# Recognition of a TusA family sulfurtransferase by a helical minibinder

A surface that mixes exposed hydrocarbon with charged groups sets a binder two tasks: to cover the nonpolar side chains, and to compensate the polar ones for any water they lose. The target here, a sulfurtransferase TusA family protein from Gilvimarinus, presented such a site, a largely helical face on which leucines, methionine, proline and tyrosine lay beside lysine, arginines and glutamine.

Target sequence: MTKIDPSSSLPSATLVDARQLRCPMPLLRAKQAMRPLAVGDQIEVRATDAGSVRDFHAYVQLAGHQMIEFIDMGDEYVYLIEKGGAV

Starting binder, 63 residues: SDDDDDISDEAIDALAPAFKDWLEKNGKENGLSDEEIRELLKEFKEEVKKNPKLLRVYKAMIA

Modelled complex:
Amino acid sequence: MTKIDPSSSLPSATLVDARQLRCPMPLLRAKQAMRPLAVGDQIEVRATDAGSVRDFHAYVQLAGHQMIEFIDMGDEYVYLIEKGGAV
Amino acid sequence: SDDDDDISDEAIDALAPAFKDWLEKNGKENGLSDEEIRELLKEFKEEVKKNPKLLRVYKAMIA
């Protein structure tokens, strides 16, 4: 018996579905989703274009955000990104 | 002191035409509205003003 209640939904990450989009559209969609968020809020991006891997890692590093998790699922990439501040 | 000699909106606008042209050509095809394109350009200017190395990232993404 599991101890985890499947009805318990705790993540507050904003979901960004960028599957089937060509680069750089996955990054641009992620930027749009982060715009209203506070520093420390997170987004989860799903993308299928392999070029998104370099776009997201380069942008996240230079823009001062943090890549919390990157998952290569084979046919899909998942990026969990925490919005950083310029403070 | 030297805030009018730093990277100005005019200098960023001179560095930005490739990204603007890309957004106008490709963004609408990918579902971006005119307002969304304008907001993305505004963010691009603010980000590059704070870290000019980001211009290279944007240019590489649309190459």
């Amino acid at each position: 018996m599991t101890k985890i209640d499947p009805s318990s939904s705790l993540p507050s990450a904003t979901l960004v579905d960028a599957r089937q989009l060509r680069c750089p559209m996955p990054l641009l969609r992620a930027k749009q989703a982060m715009r209203p968020l506070a520093v420390g809020d997170q987004i989860e991006v799903r993308a299928t274009d392999a070029g998104s891997v370099r776009d997201f890692h380069a942008y996240v590093q230079l823009a001062g955000h943090q890549m919390i998790e990157f998952i290569d699922m084979g046919d899909e990439y998942v990026y969990l990104i925490e919005k950083g501040g310029a403070v | 002191s030297d805030d009018d000699d730093d990277i100005s909106d005019e200098a960023i606008d001179a560095l930005a035409p490739a990204f603007k042209d890309w957004l106008e050509k490709n963004g609408k095809e990918n579902g971006l509205s005119d307002e969304e394109i304008r907001e993305l350009l505004k963010e691009f200017k603010e980000e590059v003003k704070k870290n000019p190395k980001l211009l290279r990232v944007y240019k590489a993404m649309i190459a």

Every structure and every verdict on binding came from computational prediction, and none from measurement. All substitutions were made in the binder, and each mutant was compared with the parent sequence, the best design at that point.

1. Binding was examined for p.Trp22Asp with p.Glu43Val, and the prediction was a large loss. Binder Trp22 had covered target Pro24 and Met25, while binder Glu43 had formed a salt bridge with target Lys31 and rested against Arg35. The mutant could not be placed reliably. Putting a charge beside nonpolar groups and removing one beside cations were both plausible causes.

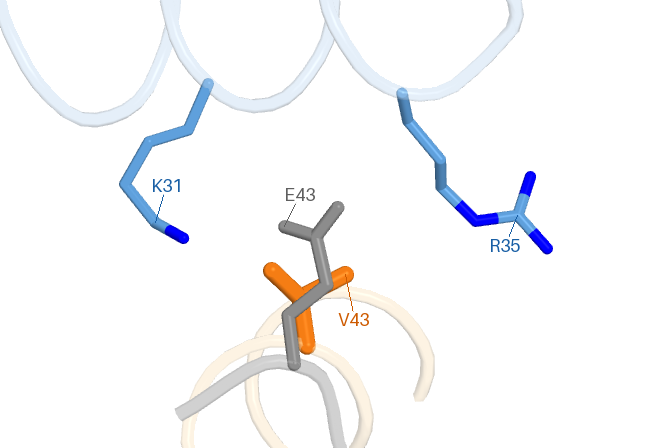
The p.Glu43Val substitution is overlaid on the parent pose, with the old side chain gray, the new one orange, and target Lys31 and Arg35 blue. Dashes in these pictures mark polar contacts in a single prediction; a bond that most other predictions lack is treated as absent in the text.

2. The computed estimate was that p.Glu47Tyr with p.Leu54Tyr greatly weakened binding. Binder Glu47 had paired with target Lys31 and hydrogen-bonded to Tyr59, and binder Leu54 had fitted against target Tyr59, Leu62 and Ala63. No dependable complex emerged, perhaps because tyrosine supplied neither the charge of glutamate nor the shape of leucine.

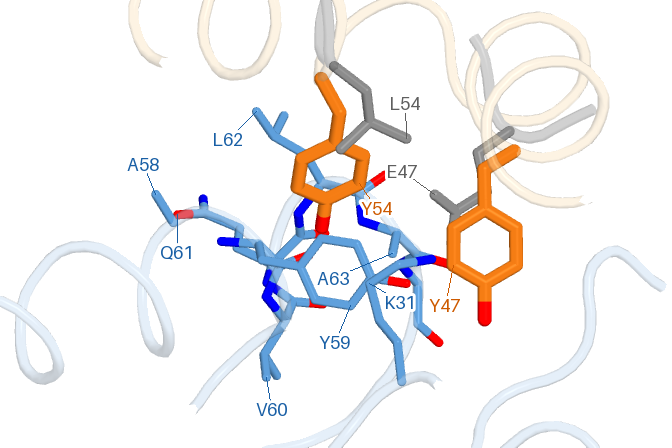
Both p.Glu47Tyr and p.Leu54Tyr are overlaid on the parent pose near target Lys31, Tyr59, Leu62 and Ala63.

3. In the model, p.Asn30Val with p.Tyr58Trp seemed to hurt binding severely. Binder Val30 kept the backbone hydrogen bond to target Arg29 and the contact with Met25, and also reached Leu21. Binder Trp58 lay against target Leu27, Leu28, Lys31 and Tyr59, but lacked tyrosine's hydrogen bond to Lys31. The added packing may not have repaid that loss, or the separation of binder Leu32 from target Met25.

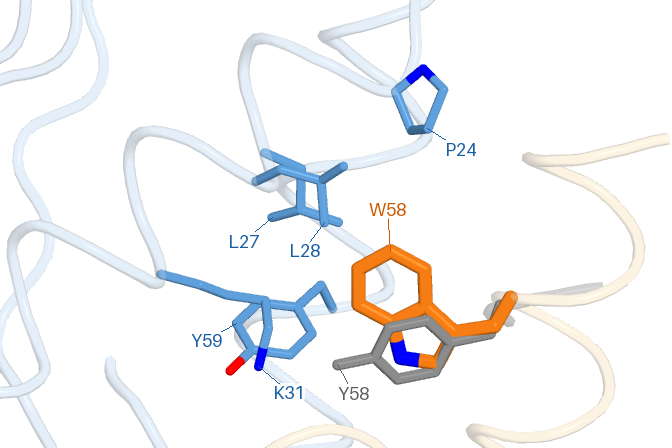
The p.Tyr58Trp substitution is shown with target Leu27, Leu28, Lys31 and Tyr59.

4. There was reason to expect that p.Trp22Met with p.Glu43Asp made binding stronger. Binder Met22 stayed on target Pro24 and exchanged Met25 for Leu28. The shorter Asp43 formed salt bridges with both target Lys31 and Arg35, where glutamate had bridged only to the lysine, and binder Glu39 gained a hydrogen bond to target Gln32. Better charge pairing may have contributed, although neither substitution was tested alone. This mutant became the parent sequence.

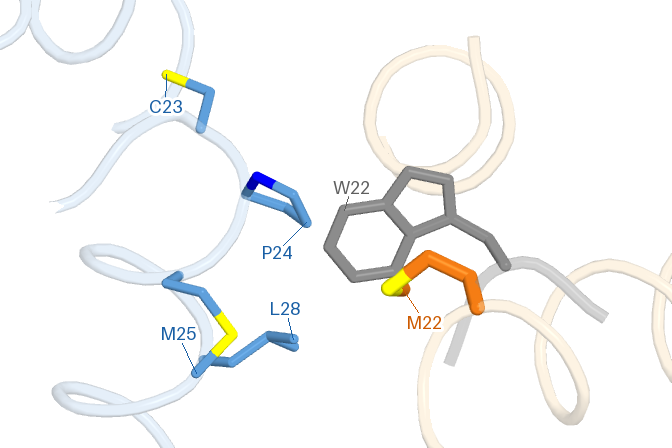
The p.Trp22Met substitution is shown with target Pro24, Met25 and Leu28.

5. As a result of p.Asp43Glu with p.Val57Ile, predicted affinity was lost. Binder Ile57 added target Leu62 to valine's contacts with Ala58 and Tyr59. However, binder Glu43 gave up the bridge to target Arg35, and binder Glu39 lost its bond to target Gln32, suggesting that polar losses outweighed the extra packing.

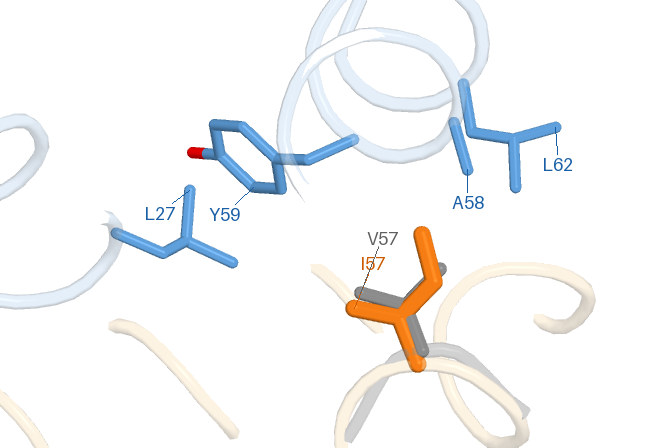
The p.Val57Ile substitution is shown with target Ala58, Tyr59 and Leu62.

6. Applied together, p.Phe19Glu and p.Arg56Tyr yielded a much looser binder in the prediction. Binder Phe19 and Arg56 had only grazed target Leu28 and Leu62, respectively, and their replacements made no persistent contact. Binder Glu36 and Glu39 lost interactions with target Gln32, but the contacts at the substituted positions did not explain so large a decline.

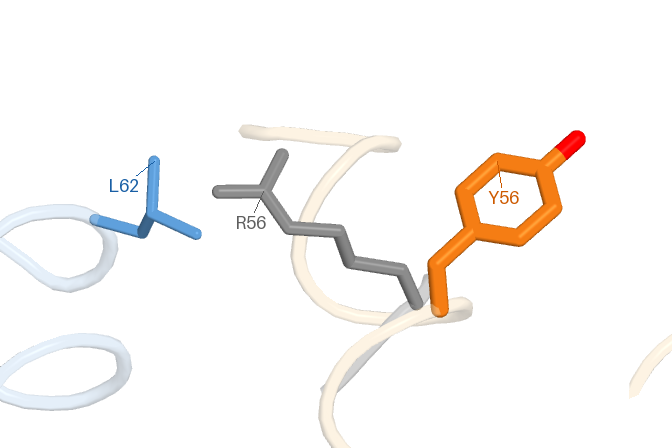
The p.Arg56Tyr substitution is shown beside target Leu62.

7. For p.Glu39Asp with p.Tyr58Phe, the computed result was a large loss relative to the parent sequence. Binder Asp39 retained the salt bridge to target Arg35 but no longer bonded to Gln32. Binder Phe58 touched target Tyr59 and had no hydroxyl to offer Lys31. Each seemingly conservative substitution thus removed a hydrogen bond, a likely source of the penalty.

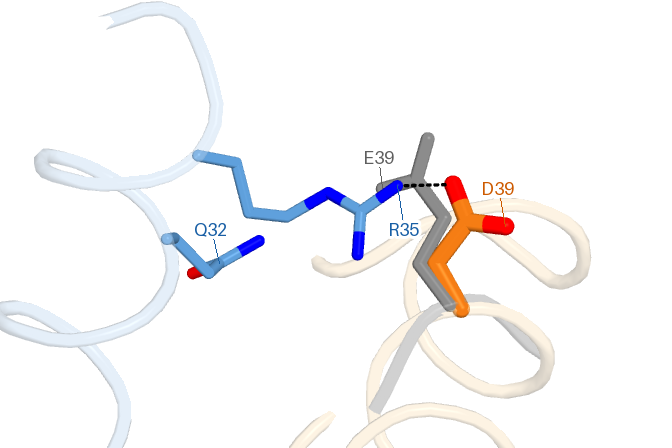
The p.Glu39Asp substitution is shown with target Gln32 and Arg35.

8. Modelling suggested that p.Glu36His with p.Met61Trp weakened binding. Binder His36 still touched target Gln32 but lost glutamate's hydrogen bond. Binder Trp61 kept methionine's contacts with target Pro24 and Leu27, reached Leu28 and hydrogen-bonded to Asp55. These additions were apparently too little to offset the lost bond or the cost of accommodating a bulky ring.

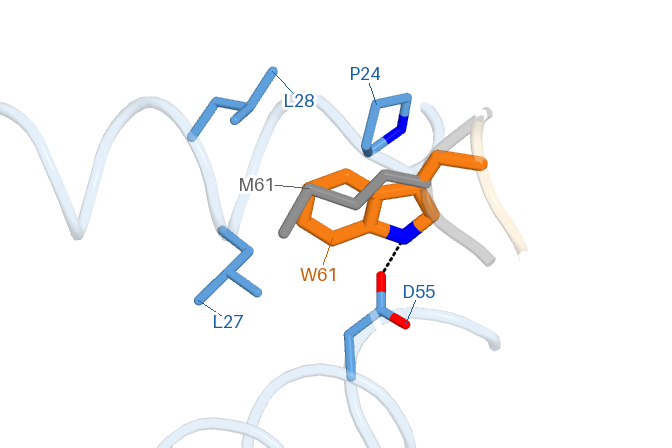
The p.Met61Trp substitution is shown with target Pro24, Leu27, Leu28 and Asp55.

9. The pair p.Asn51Met and p.Met61Leu appeared to hurt predicted binding badly. Binder Asn51 had hydrogen-bonded to the backbone of target Leu62, and binder Met61 had lain against target Pro24 and Leu27. The mutant's position was uncertain. Methionine could not replace the amide as a donor, and branched leucine may have fitted less readily than a flexible chain.

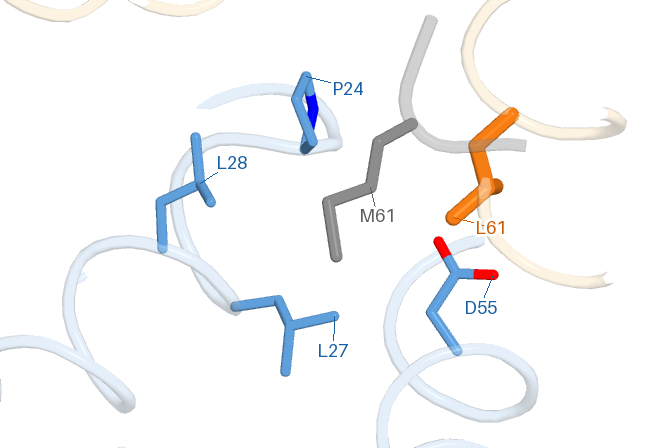
The p.Met61Leu substitution is overlaid on the parent pose near target Pro24, Leu27 and Leu28.

10. Together, p.Glu39Ala and p.Leu54Glu were expected to make binding far weaker. Binder Ala39 abandoned target Gln32 and Arg35, while binder Glu54 left target Tyr59 and Leu62 for a salt bridge with Lys31. The binder shifted, and its Asn30 lost the backbone bond to target Arg29. The new ion pair seemed a poor exchange for the original arrangement.

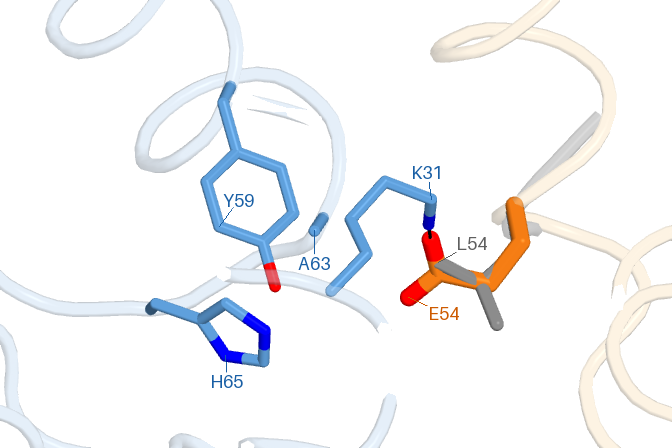
The p.Leu54Glu substitution is shown near target Lys31, Tyr59 and Ala63, with the parent laid onto the new pose.

11. With p.Glu39Arg and p.Leu40Arg, much of the predicted affinity was lost. Binder Glu39 had engaged target Gln32 and Arg35, and binder Leu40 had nestled against target Leu28, Lys31 and Gln32. No credible binding geometry remained, plausibly because the new cations faced an already positive helix.

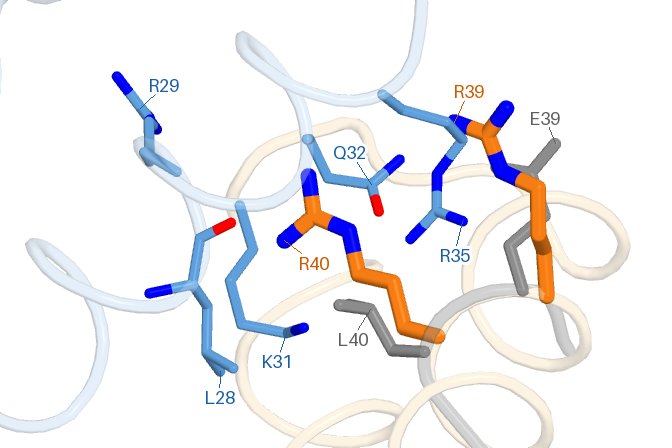
Both p.Glu39Arg and p.Leu40Arg are overlaid on the parent pose near target Leu28, Lys31, Gln32 and Arg35.

12. Combining p.Glu39Arg with p.Tyr58Phe yielded a far looser modelled binder, again without a reliable placement. Keeping binder Leu40 was therefore no rescue. Repulsion from target Arg35 and removal of the hydroxyl that had bonded to target Lys31 could both have contributed.

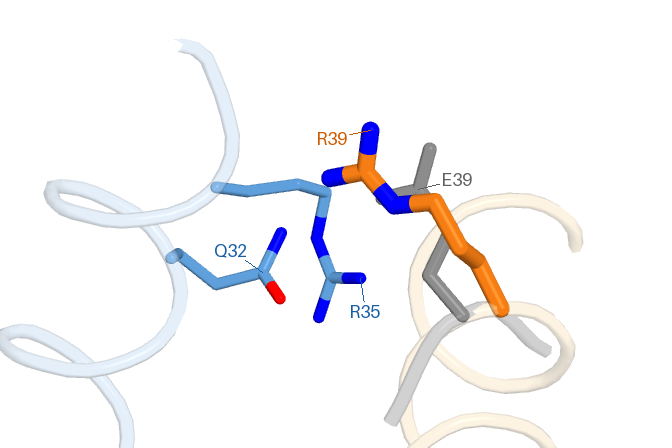
The p.Glu39Arg substitution is overlaid on the parent pose near target Gln32 and Arg35.

13. When p.Met22Phe with p.Val57Phe was examined, the prediction was a gain in binding. Binder Phe22 kept target Pro24 but released Leu28, whereas binder Phe57 extended beyond target Ala58 and Tyr59 to Leu27 and Leu62. Fuller coverage of this nonpolar patch may have outweighed losses that included the bridge from binder Asp43 to target Lys31, though the credit could not be divided. Both substitutions entered the parent sequence.

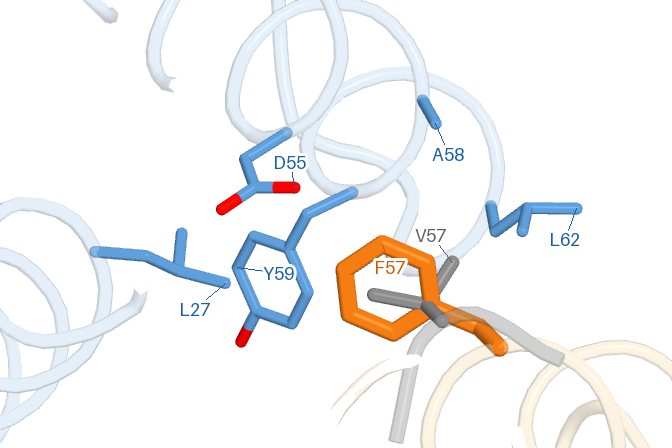
The p.Val57Phe substitution is shown with target Leu27, Ala58, Tyr59 and Leu62.

14. The computed estimate was that p.Asp43Glu with p.Leu54Phe left binding about unchanged. Binder residue 43 switched its salt bridge from target Arg35 to Lys31, and binder Phe54 added target Ala63 to leucine's contacts with Tyr59 and Leu62. Either both were tolerated or their effects cancelled. The parent sequence was retained.

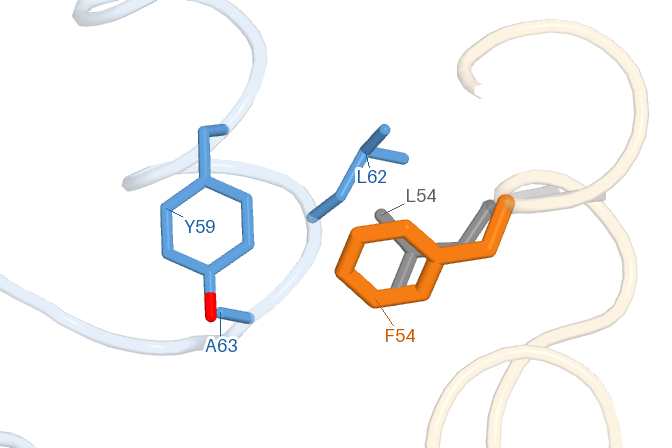
The p.Leu54Phe substitution is shown with target Tyr59, Leu62 and Ala63.

15. In the model, p.Lys50Ile with p.Phe57Ile seemed to hurt binding. Binder residue 50, previously without a lasting contact, merely brushed target Ala86 and Val87. Binder Ile57 held target Ala58, Tyr59 and Leu62 but fell short of Leu27, consistent with a benefit from the ring's reach.

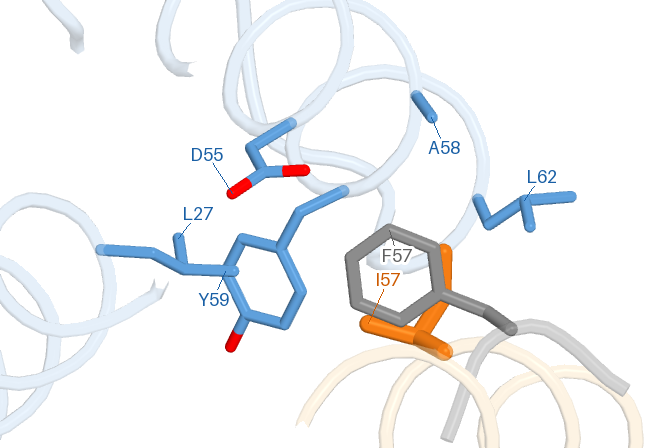
The p.Phe57Ile substitution is shown with target Leu27, Ala58, Tyr59 and Leu62.

16. There was reason to expect that p.Glu36Arg with p.Glu39His made binding much weaker. Binder Arg36 replaced packing against target Gln32 with a backbone hydrogen bond, while binder His39 lost Gln32 and only skimmed target Arg35. Binder Asp43 also turned to target Lys31, so Arg35 lost its acidic partners, a probable cause of the decline.

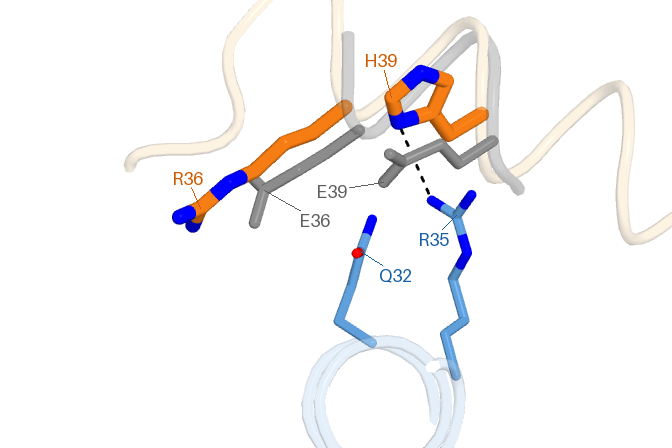
Both p.Glu36Arg and p.Glu39His are shown with target Gln32 and Arg35.

17. As a result of p.Lys50Ala with p.Phe57Val, predicted affinity fell sharply. Binder residue 50 made no stable contact in either form. Binder Val57 kept only target Tyr59, relinquishing Leu27, Ala58 and Leu62, and binder Glu39 lost its bond to target Gln32. The small side chain probably left the patch underfilled.

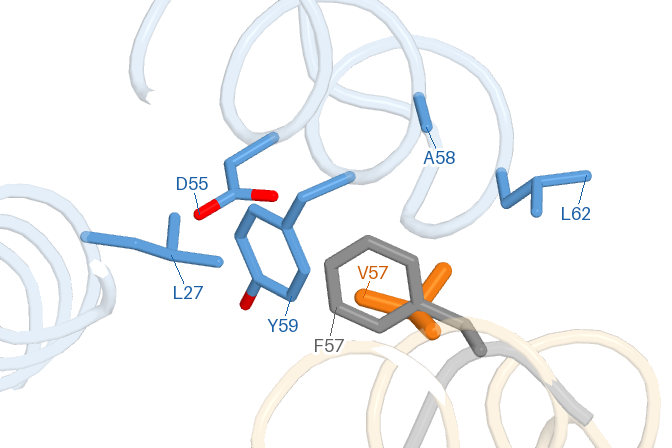
The p.Phe57Val substitution is shown with target Leu27, Ala58, Tyr59 and Leu62.

18. Applied to the parent sequence, p.Leu40Met with p.Lys53Gln yielded a looser predicted binder. Binder Gln53 touched target Leu62, as lysine had. Binder Met40 kept target Leu28 and Gln32 but lost Lys31, and binder Glu36 ceased to rest on target Gln32. Leucine's branched shape may have suited this surface better.

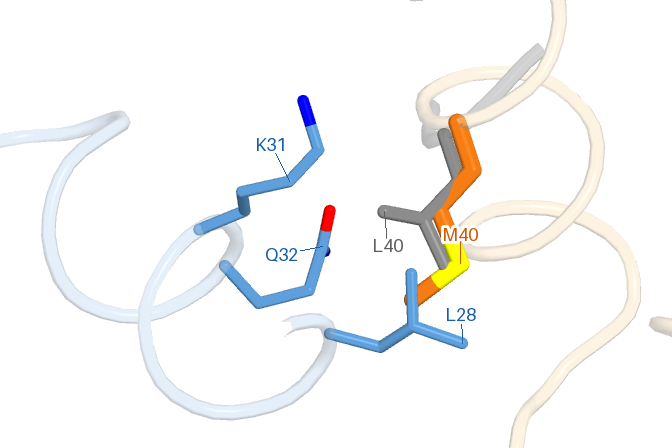
The p.Leu40Met substitution is shown with target Leu28, Lys31 and Gln32.

The best design overall was mutant 13, which differed from the start by p.Trp22Phe, p.Glu43Asp and p.Val57Phe. It was predicted to bind better than the starting binder, with a confidently modelled interface.

Final sequence: SDDDDDISDEAIDALAPAFKDFLEKNGKENGLSDEEIRELLKDFKEEVKKNPKLLRFYKAMIA

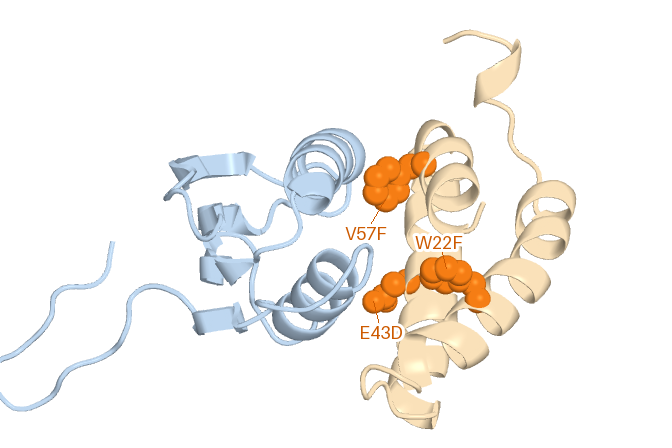
The final complex is shown with the target pale blue, the binder pale orange, and side chains that differ from the start as orange spheres.

For the target's nonpolar surface, the predictions favored an aromatic ring at binder position 57, spanning target Leu27, Ala58, Tyr59 and Leu62, with leucine or phenylalanine beside it at binder position 54. Binder Phe22, Leu32, Leu40 and Met61 between them covered target Pro24, Met25 and Leu28.

For the polar surface, they favored acids on the binder: Glu39 facing target Gln32 and Arg35, Asp43 near target Arg35, and Glu47 facing target Lys31 and Tyr59. The best design also preserved hydrogen bonds from binder Tyr58 to target Lys31, from binder Asn51 to the backbone of target Leu62, and from the binder backbone at Asn30 to target Arg29.

Because substitutions came in pairs, these preferences remained inferences. The predictions disfavored mutants that set cations against the target's basic helix, put acids at binder positions 22 or 54, shrank binder Phe57, or traded an existing hydrogen bond for more bulk.